User: The target is the Gp37 protein from a Chryseobacterium species, possibly just one domain of it.

Target sequence: MNYQAVESEIVHQMQANTDLSAIADITVLPEDIAQYKIPVVNGLVTVVFMSETFDKNQSIGPISQHSTATFTISIQSRRLRGPKGVYVISELIKQSLMGFTPTDCGAVSLGDFAYVNYQNDVWEYSLSVACRSLRTQILPHSVDPPLTDQPVYDQPQ

Starting binder, a 66-residue minibinder: NEEDEQELWSLLLIRLVLALFDIMAKKEEAKGRKFPGSPMSAEELKAMIDEYDRKFAEFNARVAAQ

This is the structural model for those sequences.
Amino acid sequence: MNYQAVESEIVHQMQANTDLSAIADITVLPEDIAQYKIPVVNGLVTVVFMSETFDKNQSIGPISQHSTATFTISIQSRRLRGPKGVYVISELIKQSLMGFTPTDCGAVSLGDFAYVNYQNDVWEYSLSVACRSLRTQILPHSVDPPLTDQPVYDQPQ
Amino acid sequence: NEEDEQELWSLLLIRLVLALFDIMAKKEEAKGRKFPGSPMSAEELKAMIDEYDRKFAEFNARVAAQ
Repeated sequence: MNYQAVESEIVHQMQANTDLSAIADITVLPEDIAQYKIPVVNGLVTVVFMSETFDKNQSIGPISQHSTATFTISIQSRRLRGPKGVYVISELIKQSLMGFTPTDCGAVSLGDFAYVNYQNDVWEYSLSVACRSLRTQILPHSVDPPLTDQPVYDQPQ
Repeated sequence: NEEDEQELWSLLLIRLVLALFDIMAKKEEAKGRKFPGSPMSAEELKAMIDEYDRKFAEFNARVAAQ
């Protein structure tokens, strides 16, 4: 899985929800927190990859494993309730992400939604989301030797 | 002020990162595994969380004195 690309697709999927983007800034977790500009009018939604867990090999030929990748969607807001609060932000996130299919992944499923912290009048909640993917071994010669000279339809994809 | 607001959000984001590590550590502990790749023990992680909670208190005291 390309974790950076999937994080970006999840962010863009949420940003495309105009009701959500009207009440929250949506970003990947910044690597340099000190350079993060103060954006927050109402809420901040942060996306980060947490883990990928691989199933056992499913094939006899080249090694092939399904996996489950987990991402955390953190929500920080000064308001818990009301039209711009954490509860409304979380509902809009769930509506945006449930069933969304990132590139080369299965559909996103929702996991735990839980309180994390309340600090300096800012509520923090987290939503866990997961999607499945398939990883197949890339063999040392990634193209089988041609049995005949190269018709275009025999070229590997 | 804008500088204080930026400092606050920087602290909140660092605290968010510590909460993510805590979630990962608890998930691995429930599976009977240590959190792989963490440079911090559970005790070190708690001490860091407590340190940042103190930094919030220091921030609040400084802002209140203005």

Where does the binder sit?

Advisor: Its first helix lies across target strands bearing Met50, Gln76 and Val122, and reaches Ile33 and Ile38 nearby. Its second helix meets target Gln119 and Asn120. All structures and binding outcomes here are computed, not measured.

User: How does the binder fare with E2A+N60D? Glu2 grazes target Ile38, and Asn60 hydrogen-bonds to target Asn120.

Advisor: It comes out behind the start in the prediction. Ala2 makes no lasting contact, while Asp60 keeps the hydrogen bond. The new charge there may suit the site less, but neither mutation is isolated.

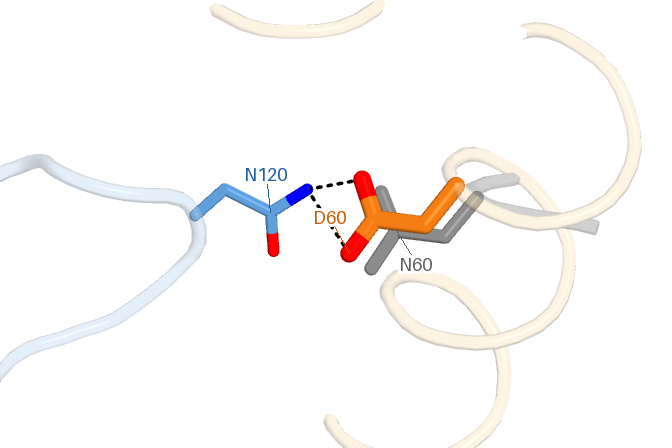
N60D beside target Asn120, with the old side chain gray, the new one orange and target residues blue. Only one of the repeated predictions is pictured each time, with dashes for its possible hydrogen bonds; the description keeps to bonds found in a majority of the models.

User: What about E2L+E5D+S10T+F56Y? Glu5 meets target Ile38 and forms a salt bridge with Arg78. Glu2, Ser10 and Phe56 touch target Ile38, Ile33 and Gln119 respectively, the first two lightly.

Advisor: A large predicted loss, with no reliable placement of the binder. The shorter Asp5 might struggle to reach target Arg78, though any of the mutations could contribute.

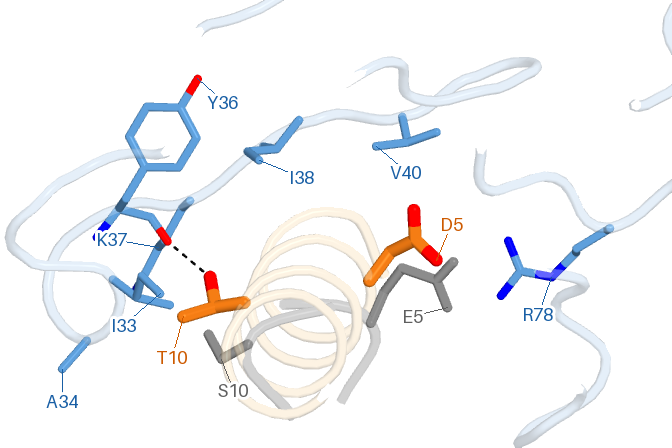
S10T and E5D near target Ile33, Ile38 and Arg78.

User: And I14L+F56D? Ile14 rests against target Ile33, and Phe56 against Gln119.

Advisor: The calculation strongly disfavors it. Leu14 only skims Ile33, and Asp56 hydrogen-bonds to target Gln119 and Asn120. Those bonds probably fail to repay the lost nonpolar contact.

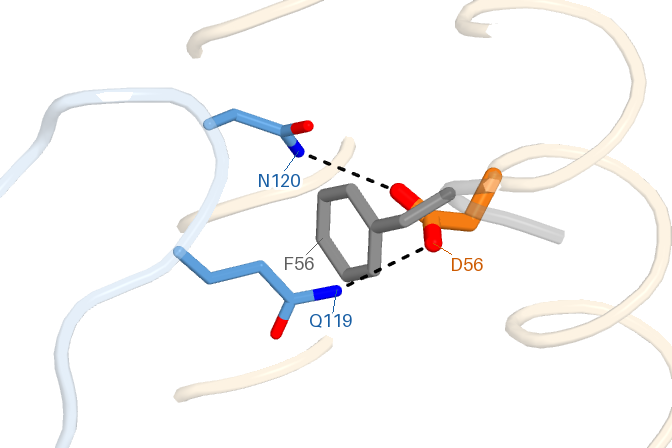
F56D with target Gln119 and Asn120.

User: Next is L16A+K27R. Leu16 covers target Ser74, Gln76 and Glu124, while Lys27 brushes Thr70.

Advisor: This candidate falls behind in the prediction. Ala16 retains only Glu124, and Arg27 grazes target Asp112. Shrinking the leucine likely leaves a gap over the strands.

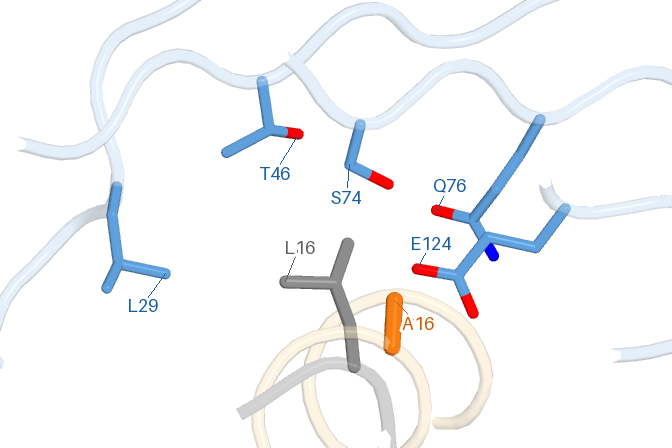
L16A near target Ser74, Gln76 and Glu124.

User: What does S10V do? Ser10 just reaches target Ile33.

Advisor: It brings a predicted gain and becomes the running best. Val10 nestles against target Ile33 and Ala34, where its methyl groups probably cover nonpolar surface that serine leaves exposed.

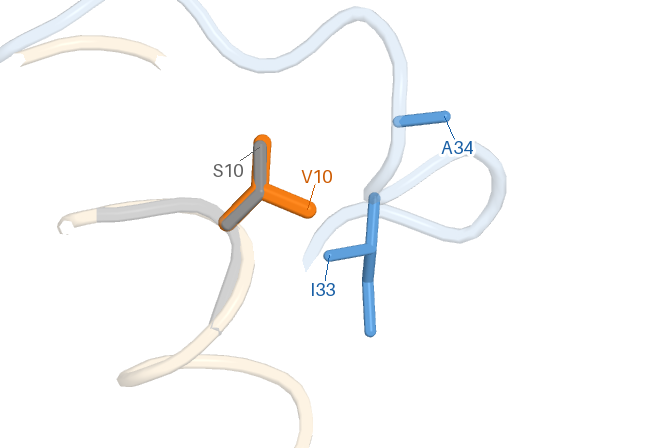
S10V beside target Ile33 and Ala34.

User: With Val10 in place, how about L20I? Leu20 lies against target Met50 and Thr72.

Advisor: The calculation disfavors it. Ile20 keeps Met50 but trades Thr72 for target Val48. Branching nearer the backbone may alter the fit.

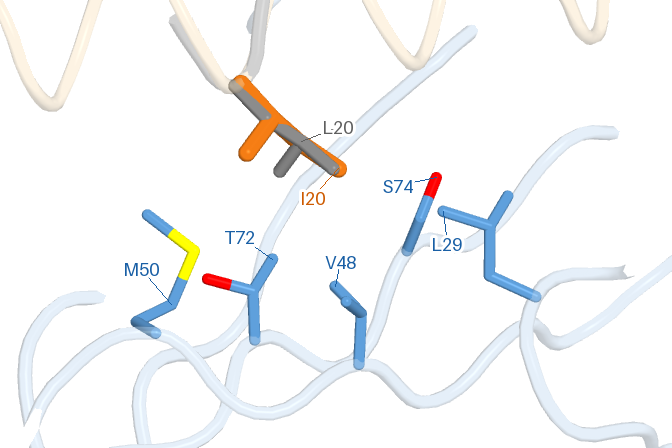
L20I among target Val48, Met50 and Thr72.

User: And E2F+L8A+A19V+N60F? Leu8 leans on target Asn120, and Asn60 hydrogen-bonds to it. Glu2 brushes target Ile38, and Ala19 skims Val116 and Glu124.

Advisor: It comes out far behind in the prediction, without a dependable bound arrangement. Disturbing both partners of Asn120 could be responsible, as could crowding by Val19.

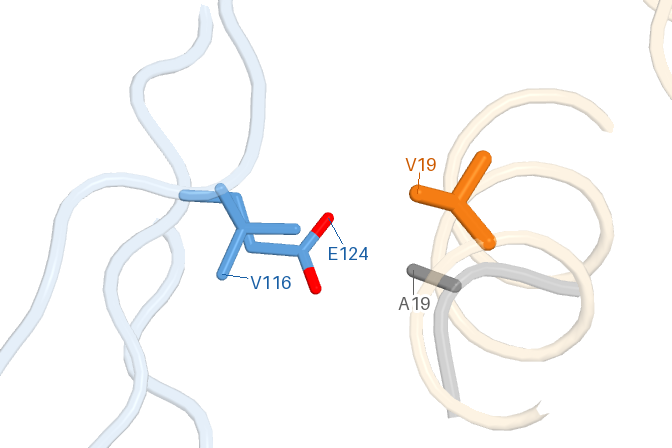
A19V near target Val116 and Glu124, with the variant overlaid on the earlier design's pose.

User: What of M24E+F35Y? Met24 touches target Met50, and Phe35, in the binder's loop, has no persistent partner.

Advisor: The pair is favored by the calculation and joins the running best. Glu24 still touches Met50, while Tyr35 hydrogen-bonds to that residue's backbone. The added hydroxyl plausibly anchors the loop, though the credit cannot be divided.

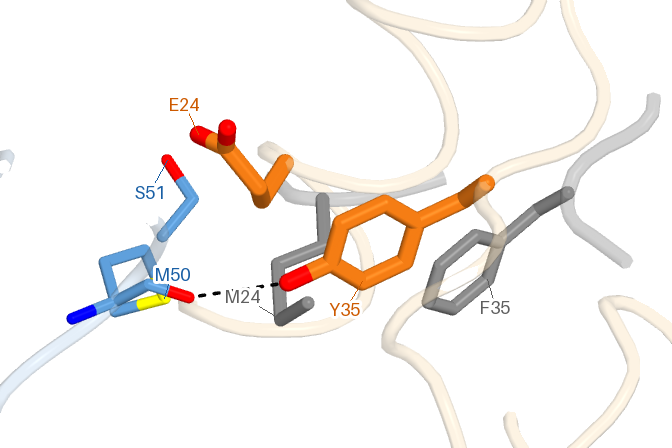
M24E and F35Y by target Met50 and Ser51.

User: Then L12Q+L16F? Leu12 contacts target Gln119 and Val122, while Leu16 spans Ser74, Gln76, Val116 and Glu124.

Advisor: The predicted loss is large. Gln12 keeps Val122 and hydrogen-bonds to target Asn120, Glu124 and the Gln119 backbone. Phe16 keeps the same neighbors, but binder Tyr35 loses its hydrogen bond. Burying a polar amide may be costly, or the ring may be too bulky.

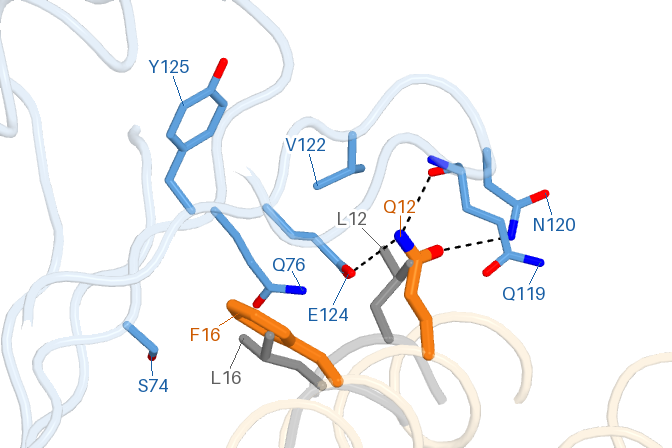
L12Q and L16F near target Gln76, Gln119, Val122 and Glu124.

User: What happens with W9E? Trp9 sits among target Ile38, Val40, Leu44, Gln76 and Val122.

Advisor: It is heavily disfavored by the calculation, which finds no trustworthy pose. A smaller, charged side chain presumably cannot fill this mostly hydrophobic pocket and pays for shedding water.

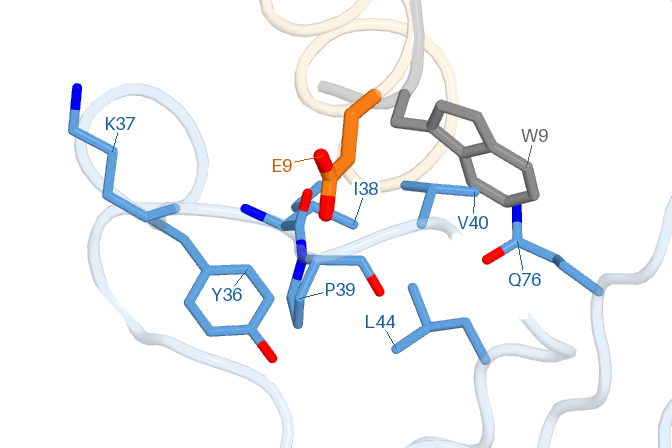
W9E near target Ile38, Val40, Leu44 and Gln76, with the variant overlaid on the earlier design's pose.

User: And Q6S+I23A? Gln6 hydrogen-bonds to the target backbone at Tyr36 and Ile38, and Ile23 grazes Val116.

Advisor: That gives a predicted loss. Ser6 merely brushes target Tyr36 and Lys37, Ala23 loses touch, and binder Lys27 gives up a salt bridge with target Asp112. Serine seems too short for the backbone bonds, though both truncations may matter.

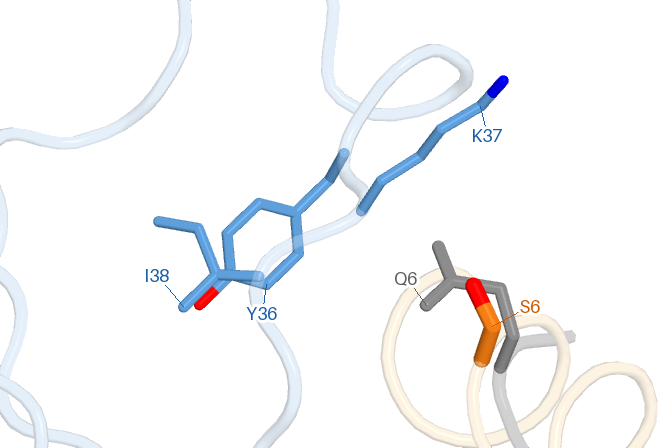
Q6S beside target Tyr36, Lys37 and Ile38.

User: How about V10K+N60L? Val10 meets target Ile33 and Ala34, and Asn60 hydrogen-bonds to Asn120.

Advisor: In the prediction it ends up behind. Lys10 keeps both neighbors, adds target Ile38 and hydrogen-bonds to the Ala34 backbone. Leu60 cannot hydrogen-bond through its side chain and only skims Asn120, which may outweigh the additions.

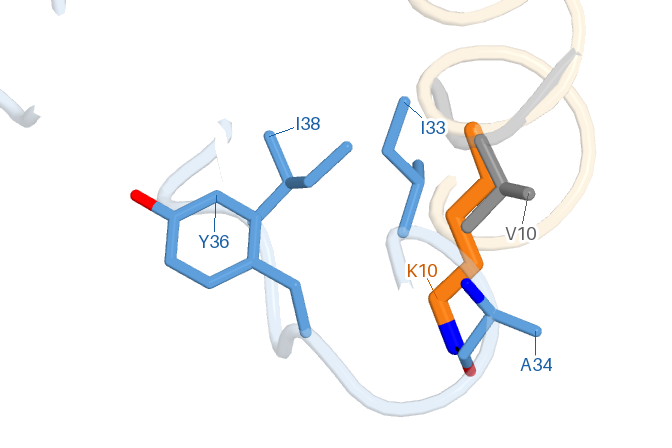
V10K among target Ile33, Ala34 and Ile38.

User: And V10T+F56I? Val10 has those same partners, and Phe56 rests on target Gln119.

Advisor: This candidate comes out ahead in the prediction and is the new running best. Both replacements keep their partners, while binder Gln6 settles against target Lys37 and Ile38 but loses its bond to Tyr36. Threonine preserves valine's branched shape, so the fit may shift subtly, but the contacts give no clear explanation.

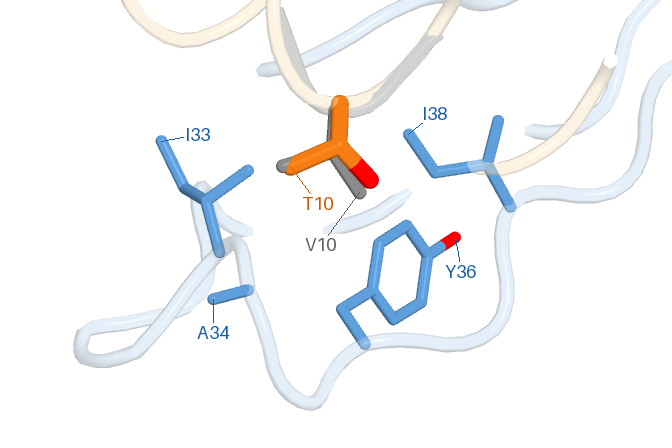
V10T beside target Ile33 and Ala34.

User: What about L20I+E51K? Leu20 now touches target Thr72, and Glu51 has no regular partner.

Advisor: The prediction is about level, so the running best stays. Ile20 reaches target Met50, Thr72 and Ser126, Lys51 stays uninvolved, and binder Ile56 leaves target Gln119. These changes may cancel, and isoleucine again shows no advantage at position 20.

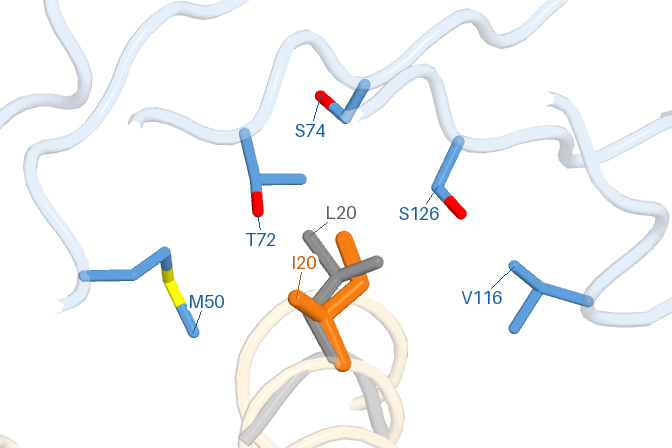
L20I among target Met50, Thr72 and Ser126.

User: And I23R+E51K? Ile23 lies against target Val116, and Glu51 is again without a partner.

Advisor: The calculation shows essentially no change, and neither mutation is kept. Arg23 hydrogen-bonds to target Ser126, Lys51 finds no partner, and binder Ile56 again leaves target Gln119. The new bond may simply offset lost packing.

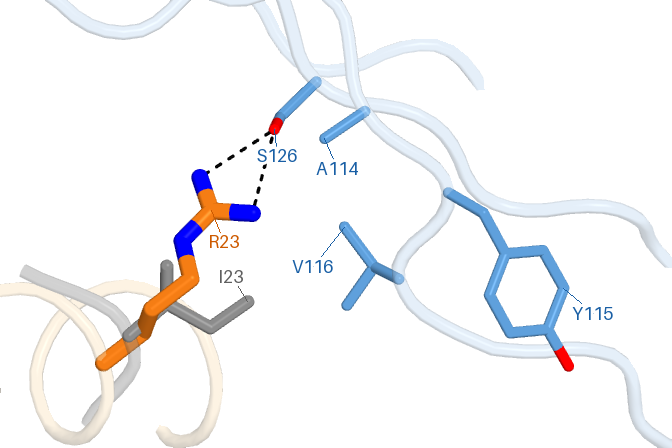
I23R near target Val116 and Ser126.

User: What about D22A+I23R+E28A+E51K? Only Ile23 has a steady contact, with target Val116.

Advisor: A predicted gain, so all are carried forward. Arg23 bonds to target Ser126 and the others stay uninvolved, while binder Glu24 and Lys27 lose target Met50 and Asp112 respectively. Since I23R+E51K alone is level, the alanine pair appears to make the difference in this background. Contacts do not explain why, but alanine may steady the helix, or less negative charge may help.

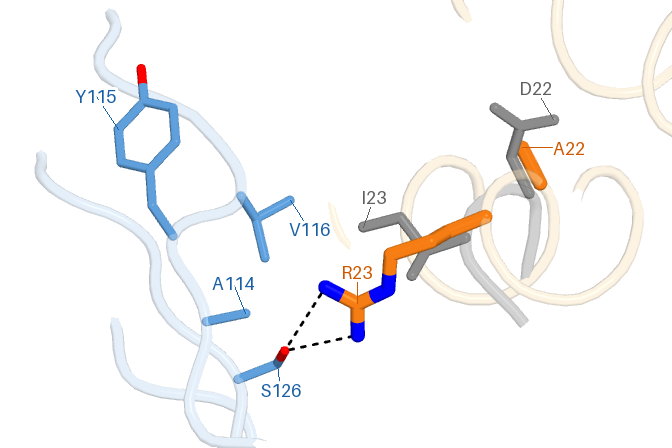
I23R and D22A, with target Val116 and Ser126.

User: Which design is best overall?

Advisor: That last candidate, which carries S10T+D22A+I23R+M24E+E28A+F35Y+E51K+F56I. It comes out far ahead of the start in the prediction, with a confidently modeled interface.

Final sequence: NEEDEQELWTLLLIRLVLALFAREAKKAEAKGRKYPGSPMSAEELKAMIDKYDRKIAEFNARVAAQ

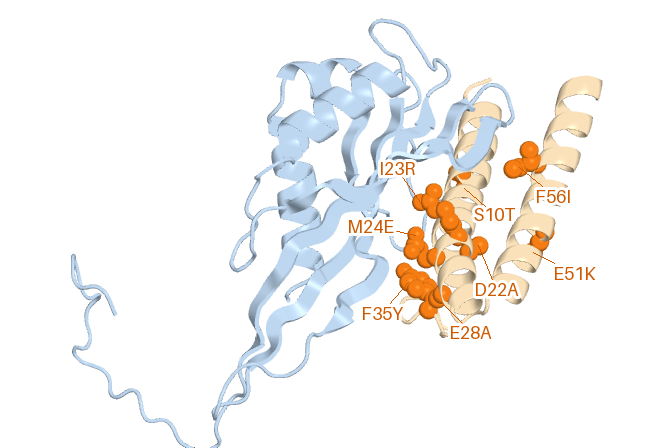
The whole final complex, with the target pale blue, the binder pale orange and side chains that differ from the start as orange spheres.

User: So what does this target want from a binder?

Advisor: The predictions favor a nonpolar helix face, with Trp9 in the pocket around target Ile38, Val40 and Val122, and leucines at 12, 16 and 20 over the strands. Against target Ile33, they favor Ile14 and a small branched residue, valine or threonine, at 10.

Around that core, the favored designs keep polar partners: binder Glu5 for target Arg78, Gln6 and Tyr35 for target backbone at Ile38 and Met50, and Asn60 for target Asn120. They also keep a hydrophobic residue at 56 and, in the best case, alanines at 22 and 28. Most of these preferences come from combined mutations and remain tentative.

The predictions argue against charge at 9, shrinking 6 or 16, and swapping nonpolar contact at 12 or 56 for hydrogen bonds, since candidates that add such bonds can still fall far behind.